Student: How does a nanobody grip a surface where greasy side chains, which favor burial, lie among charged and polar groups that need partners if they lose their water? The target is a substrate-binding domain-containing protein from Actinomycetes.

Target sequence: MSAAHFGGARAVTAHLTALGHRRIGVVGGPHNWLAGQARLAGHTSALADVGVLADPALVRSAEPTAELGHRAAAELLDLPDRPTALVCFNDKAAVGALAAATERGLRVPADLSVTGFDDIDLASATTPRLTTVRQPLQEMGRIAVGLLVRLLDQHQLEALHIELATELVVRESTGPVPA

Starting nanobody: DVQLVESGGGLVQAGGSLRVSCAASGRTSTILASGWFRQAPGKEREFVAAIIWVDGDTYYADSVKGRFTISRDSAKNTVYLQMNSLKPEDTAVYYCAAVARGPGGGSSSVELLVYWGQGTQVTVSS

Tutor: We can compare each candidate with the template, the best design so far. Every structure and binding effect here is predicted rather than measured. Replacements are always in the binder, and numbering is sequential along each chain, not an antibody scheme.

Student: The starting design has no reliable pose, so no contacts can be assigned. What about Arg101Gly, Pro103Arg and Ser108Gly in CDR3?

Tutor: Predicted affinity is essentially unchanged. The pose remains uncertain, and the template stays.

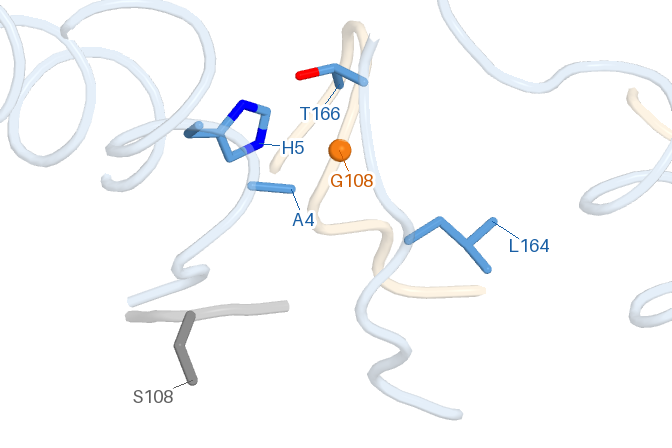
Ser108Gly near target Ala4, His5 and Leu164, with the old binder laid onto the new pose, the old side chain gray, the new orange and target residues blue. Here and below, any dashes link polar atoms that lie close in one sampled model; the text follows the consensus of the predictions, so the two can differ.

Student: And Arg101Glu alone, from that same undefined pose?

Tutor: Predicted affinity increases, making this the template. Glu101 only grazes target His5 and Ala35. Reversing the charge may help the loop settle, though such faint contacts explain little.

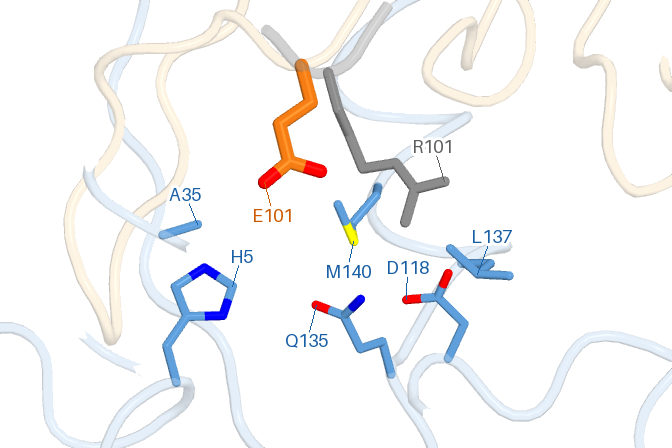
Arg101Glu with target His5 and Ala35.

Student: In CDR1, Arg27 rests on target Trp33, and Leu32 on target Met140. What do Arg27Gln and Leu32Tyr do?

Tutor: The pair is predicted to boost binding and is carried forward. Gln27 packs against target Trp33 and Leu34 and hydrogen-bonds to the Leu34 backbone, while Tyr32 spans target Leu137 and Met140. A neutral amide and a broader ring plausibly suit these nonpolar patches, but their effects cannot be separated.

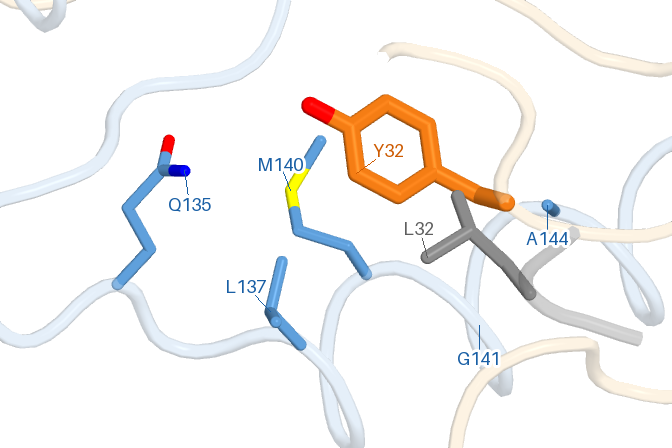
Leu32Tyr with target Leu137 and Met140.

Student: Tyr59 in CDR2 lies against target Val145. How does Tyr59Arg fare?

Tutor: The predicted effect is neutral, so Tyr59 remains. Arginine touches target Val145 and Val149, its hydrocarbon stem perhaps standing in for the ring.

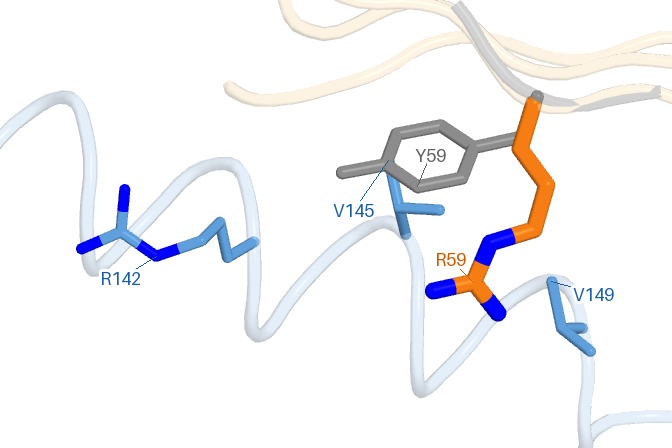
Tyr59Arg with target Val145 and Val149.

Student: What about Tyr32His, changing the ring that covers target Leu137 and Met140?

Tutor: Predicted binding is about level, and the template keeps tyrosine. Histidine retains target Met140 but not Leu137, suggesting that a smaller ring can suffice.

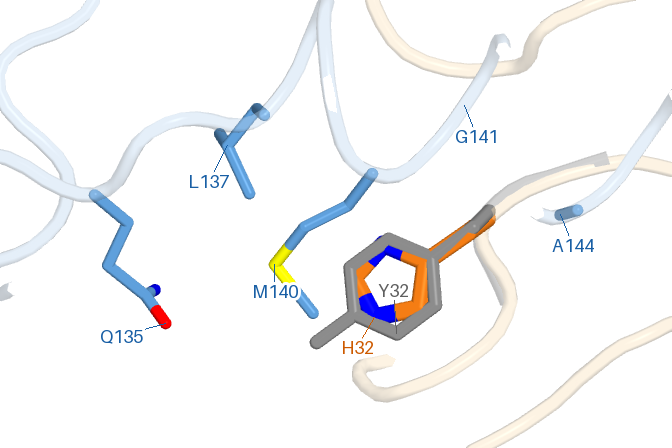
Tyr32His with target Leu137 and Met140.

Student: Gly35 in CDR1 just brushes target Leu148. And Gly35Ile?

Tutor: Predicted affinity decreases sharply, so glycine stays. No dependable pose survives. There is probably too little room for a branched side chain here.

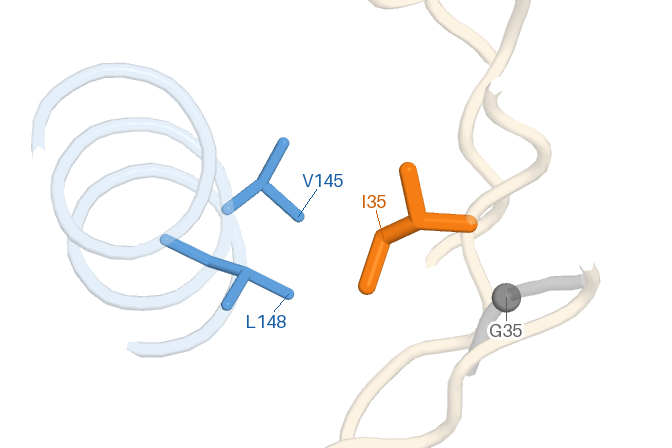
Gly35Ile with target Val145 and Leu148.

Student: Ser29 in CDR1 sits against target Trp33 and Phe89. What of Ser29Asp?

Tutor: It is computed to be favorable and joins the template. Aspartate touches the same rings, so local contacts do not explain the gain. Elsewhere, the binder's Ser109 gains a backbone hydrogen bond to target Ser2.

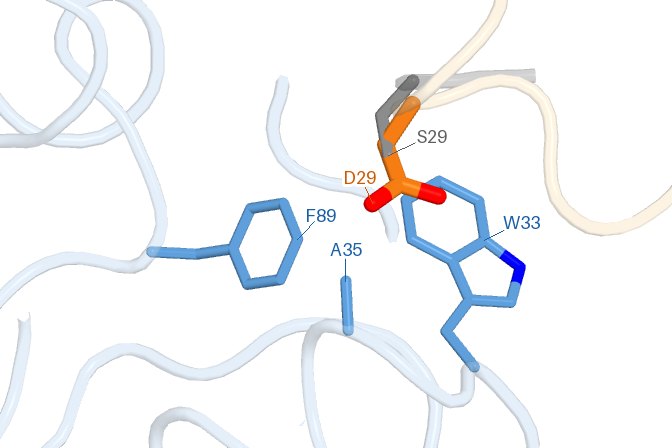
Ser29Asp with target Trp33 and Phe89.

Student: Then Ser109Met, at the CDR3 residue making that bond?

Tutor: This candidate is predicted to bind better and becomes the template. Met109 lies along target His161, Ile162 and Glu163, where its long, flexible side chain likely covers strand surface that serine cannot. The binder's Glu101 and Gly104 also gain hydrogen bonds to the target's N-terminal backbone.

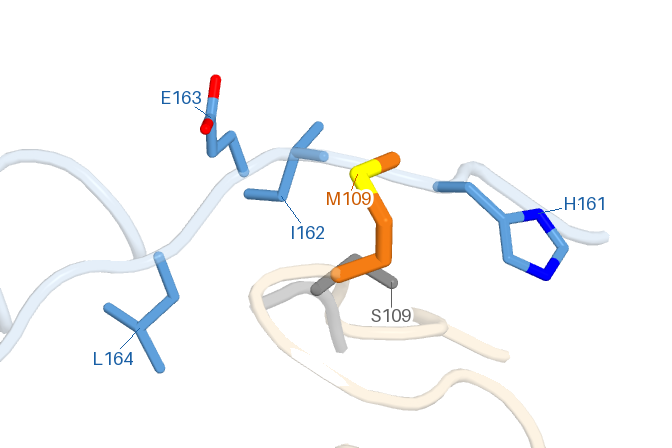
Ser109Met with target His161, Ile162 and Glu163.

Student: Thr28 in CDR1 skims target Trp33, and Pro103 in CDR3 shares a backbone hydrogen bond with target Met1. What happens with Thr28Tyr and Pro103Tyr?

Tutor: The predicted effect is strongly negative, and neither is kept. Tyr28 still scarcely meets target Trp33, while Tyr103 packs on target Leu34 instead of bonding to Met1. The binder's Gln27 and Glu101 lose their bonds to the target backbone, so the added bulk may displace both loops.

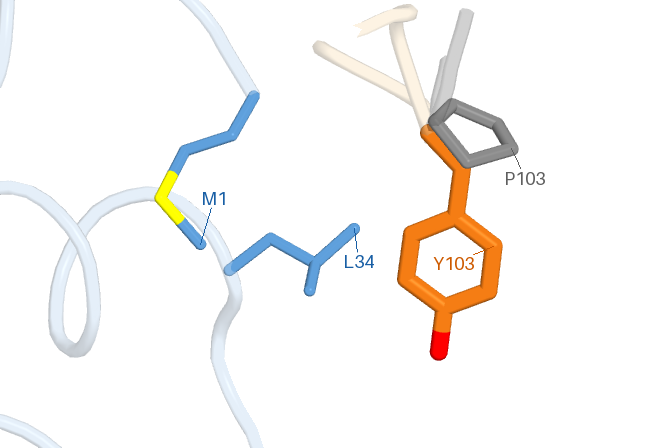
Pro103Tyr with target Met1 and Leu34.

Student: Ser107 in CDR3 pairs backbone to backbone with target Ala3. How about Ser107Ile?

Tutor: It is predicted to diminish binding and is dropped. The backbone bond persists, but the binder's Glu101 loses its packing on target Met1 and its bond to the Ser2 backbone. A bulky, branched residue may distort this stretch of loop.

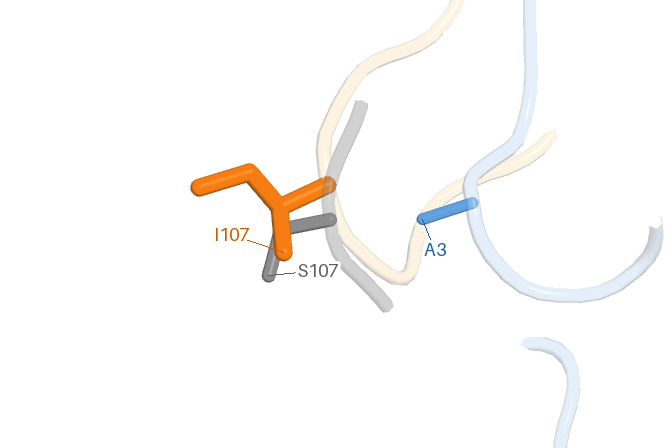
Ser107Ile with target Ala3.

Student: Tyr32 covers target Leu137 and Met140, while nearby Ser34 hardly reaches target Leu148. What about Tyr32Met with Ser34Phe?

Tutor: Together they are computed to be highly unfavorable, so the template stands. Met32 touches target Met140 and Ala144, and Phe34 adds no real packing. The binder's Gln27 and Asp29 lose contact with target Trp33 and Phe89, respectively, suggesting that either replacement, or both, shifts CDR1.

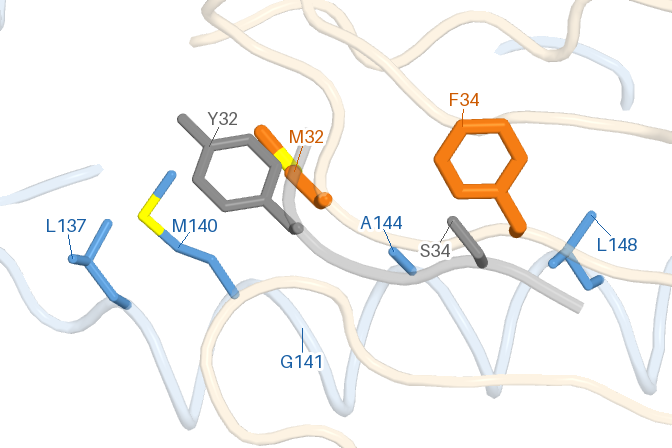
Tyr32Met and Ser34Phe with target Leu137, Met140, Ala144 and Leu148.

Student: Now Tyr32Leu, Val54Leu and Ala97Glu. Besides the ring's contacts, Val54 in CDR2 packs on target Leu137 and Gln138, and Ala97 in CDR3 grazes target Leu148.

Tutor: This candidate is predicted to bind far worse and is discarded. Its pose is unresolved. A charge beside greasy target Leu148 could be costly, but no single replacement can be blamed.

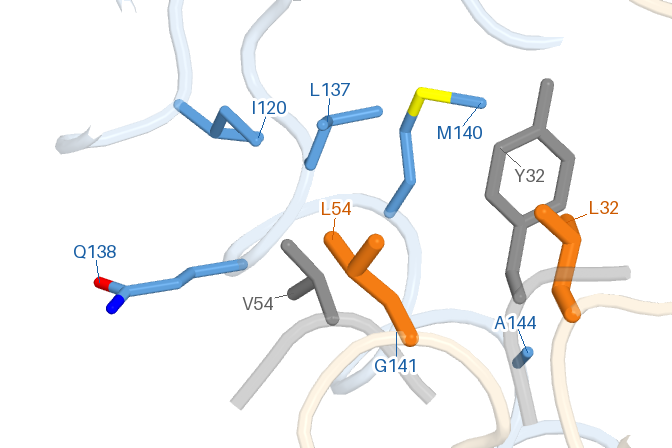
Tyr32Leu and Val54Leu with target Leu137, Gln138 and Met140.

Student: In CDR2, Asp55 lightly touches target Gln138 and Asp57 has no stable partner, while Ser107 in CDR3 bonds to target Ala3. What do Asp55Lys, Asp57Glu and Ser107Gly give?

Tutor: Predicted affinity increases, and all three enter the template. Lys55 forms a salt bridge with target Asp121. Glu57 forms one with target Arg142 and hydrogen-bonds to Gln138. Gly107 keeps the backbone bond, which needs no side chain. Longer side chains reaching opposite charges are a plausible cause, though the credit belongs to the set.

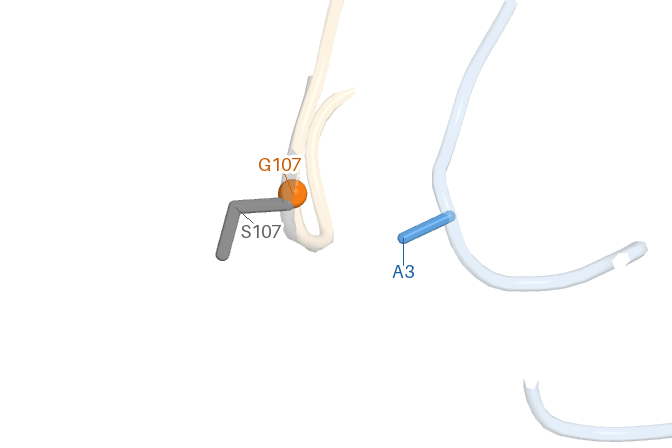
Ser107Gly with target Ala3.

Student: Back at Tyr59, which rests on target Val145, what does Tyr59Pro do?

Tutor: The predicted effect is negative, so tyrosine stays. Proline touches target Val145 and Val149, but the binder's Glu57 loses target Gln138 and Arg142. Since arginine is tolerated here, proline's constrained backbone may be what upsets CDR2.

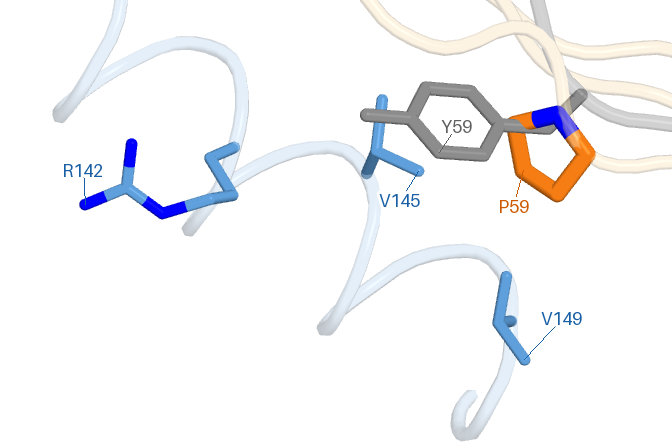
Tyr59Pro with target Arg142, Val145 and Val149.

Student: Gln27 packs on target Trp33 and Leu34 and bonds to the latter's backbone. Glu111 in CDR3 lies on target Ala159 and His161. What about Gln27Arg and Glu111Lys?

Tutor: They are predicted to diminish binding greatly and are not retained. Both positions keep their packing, but Arg27 lacks the hydrogen bond, and the binder's Glu101 loses its bond to the target Ser2 backbone. Lost bonds or added positive charge could be responsible.

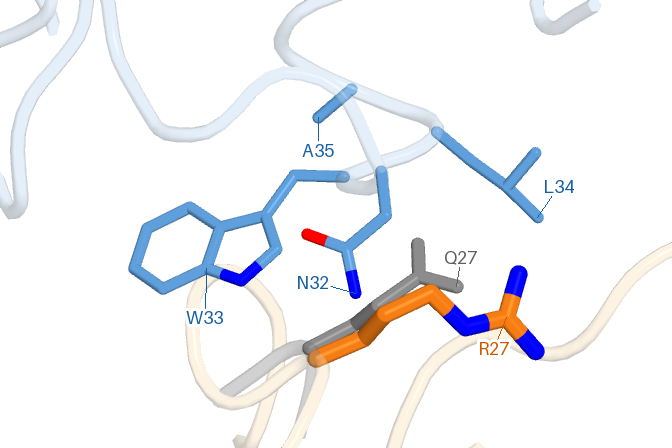
Gln27Arg with target Asn32, Trp33 and Leu34.

Student: And Tyr32Gly with Tyr59Ile, replacing the rings on target Leu137 and Met140 and on target Val145?

Tutor: Predicted affinity decreases steeply, and both tyrosines remain. Ile59 still meets target Val145, but Gly32 merely brushes target Gly141 and Ala144. Uncovering the nonpolar patch probably hurts, although Ile59 may contribute.

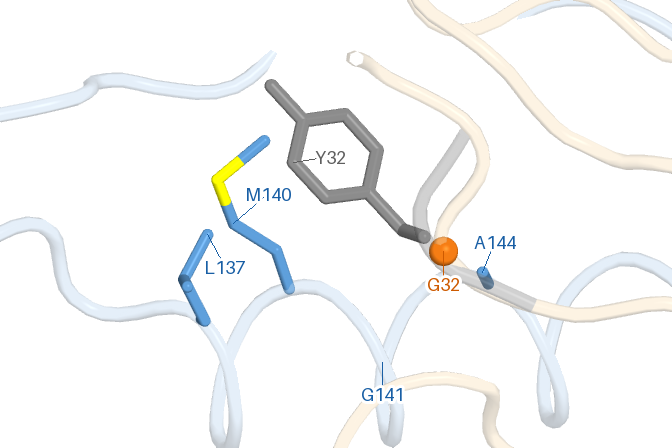
Tyr32Gly with target Leu137, Met140, Gly141 and Ala144.

Student: Ala33 in CDR1 fits against target Ala144. Ile52 in CDR2 contacts target Gln138, Gly141, Arg142 and Val145, and Glu101 engages target Met1, Ser2 and His5. What follows from Ala33Trp, Ile52Asn and Glu101Val?

Tutor: The combination is computed to be very unfavorable and is rejected. No credible pose remains. Crowding at 33, lost nonpolar packing at 52 and lost hydrogen bonds at 101 are all possible causes.

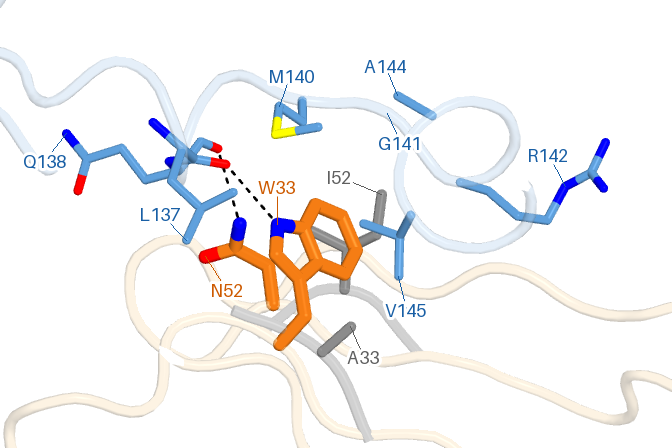
Ala33Trp and Ile52Asn with target Gln138, Gly141, Arg142, Ala144 and Val145.

Student: Which design comes out best overall?

Tutor: The one carrying Arg27Gln, Ser29Asp, Leu32Tyr, Asp55Lys, Asp57Glu, Arg101Glu, Ser107Gly and Ser109Met. It is predicted to bind far better than the start, with a confidently modelled interface.

Final sequence: DVQLVESGGGLVQAGGSLRVSCAASGQTDTIYASGWFRQAPGKEREFVAAIIWVKGETYYADSVKGRFTISRDSAKNTVYLQMNSLKPEDTAVYYCAAVAEGPGGGGSMVELLVYWGQGTQVTVSS

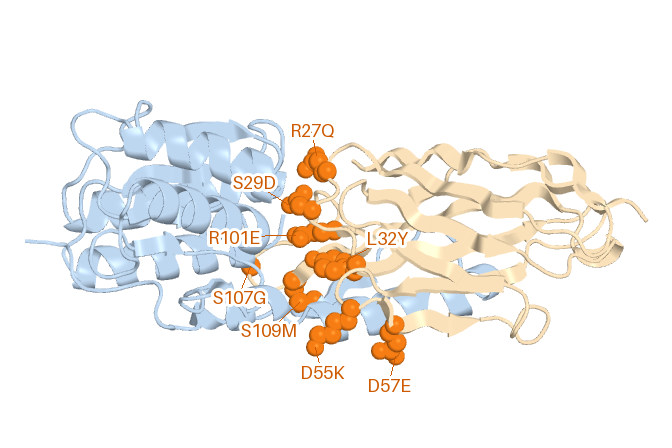
The final complex, with the target pale blue, the binder pale orange and side chains that differ from the start as orange spheres.

Student: So what does this target want from a binder?

Tutor: The predictions favor nonpolar cover for the target helix from Leu137 to Leu152. The binder supplies a ring at 32, along with Ala33, Ile52, Val54, Tyr59, Val99 and framework Phe37 and Phe47, though most of these are never varied alone. At the edges, the favored binder residues are Gln27 and Asp29 beside target Trp33, Lys55 opposite target Asp121, and Glu57 opposite target Arg142.

In CDR3, they favor Glu101 hydrogen-bonding to the target's N-terminus, a small residue at 107, and methionine at 109. The binder's Val110 and Leu112 pair their backbones with the target strand at Ile162 and Leu160.

They disfavor branched bulk at binder positions 35 and 107 and proline at 59. Less certainly, because these come in combinations, they argue against stripping the side chain from 32, enlarging 33 or 34, and placing charge against target Leu148.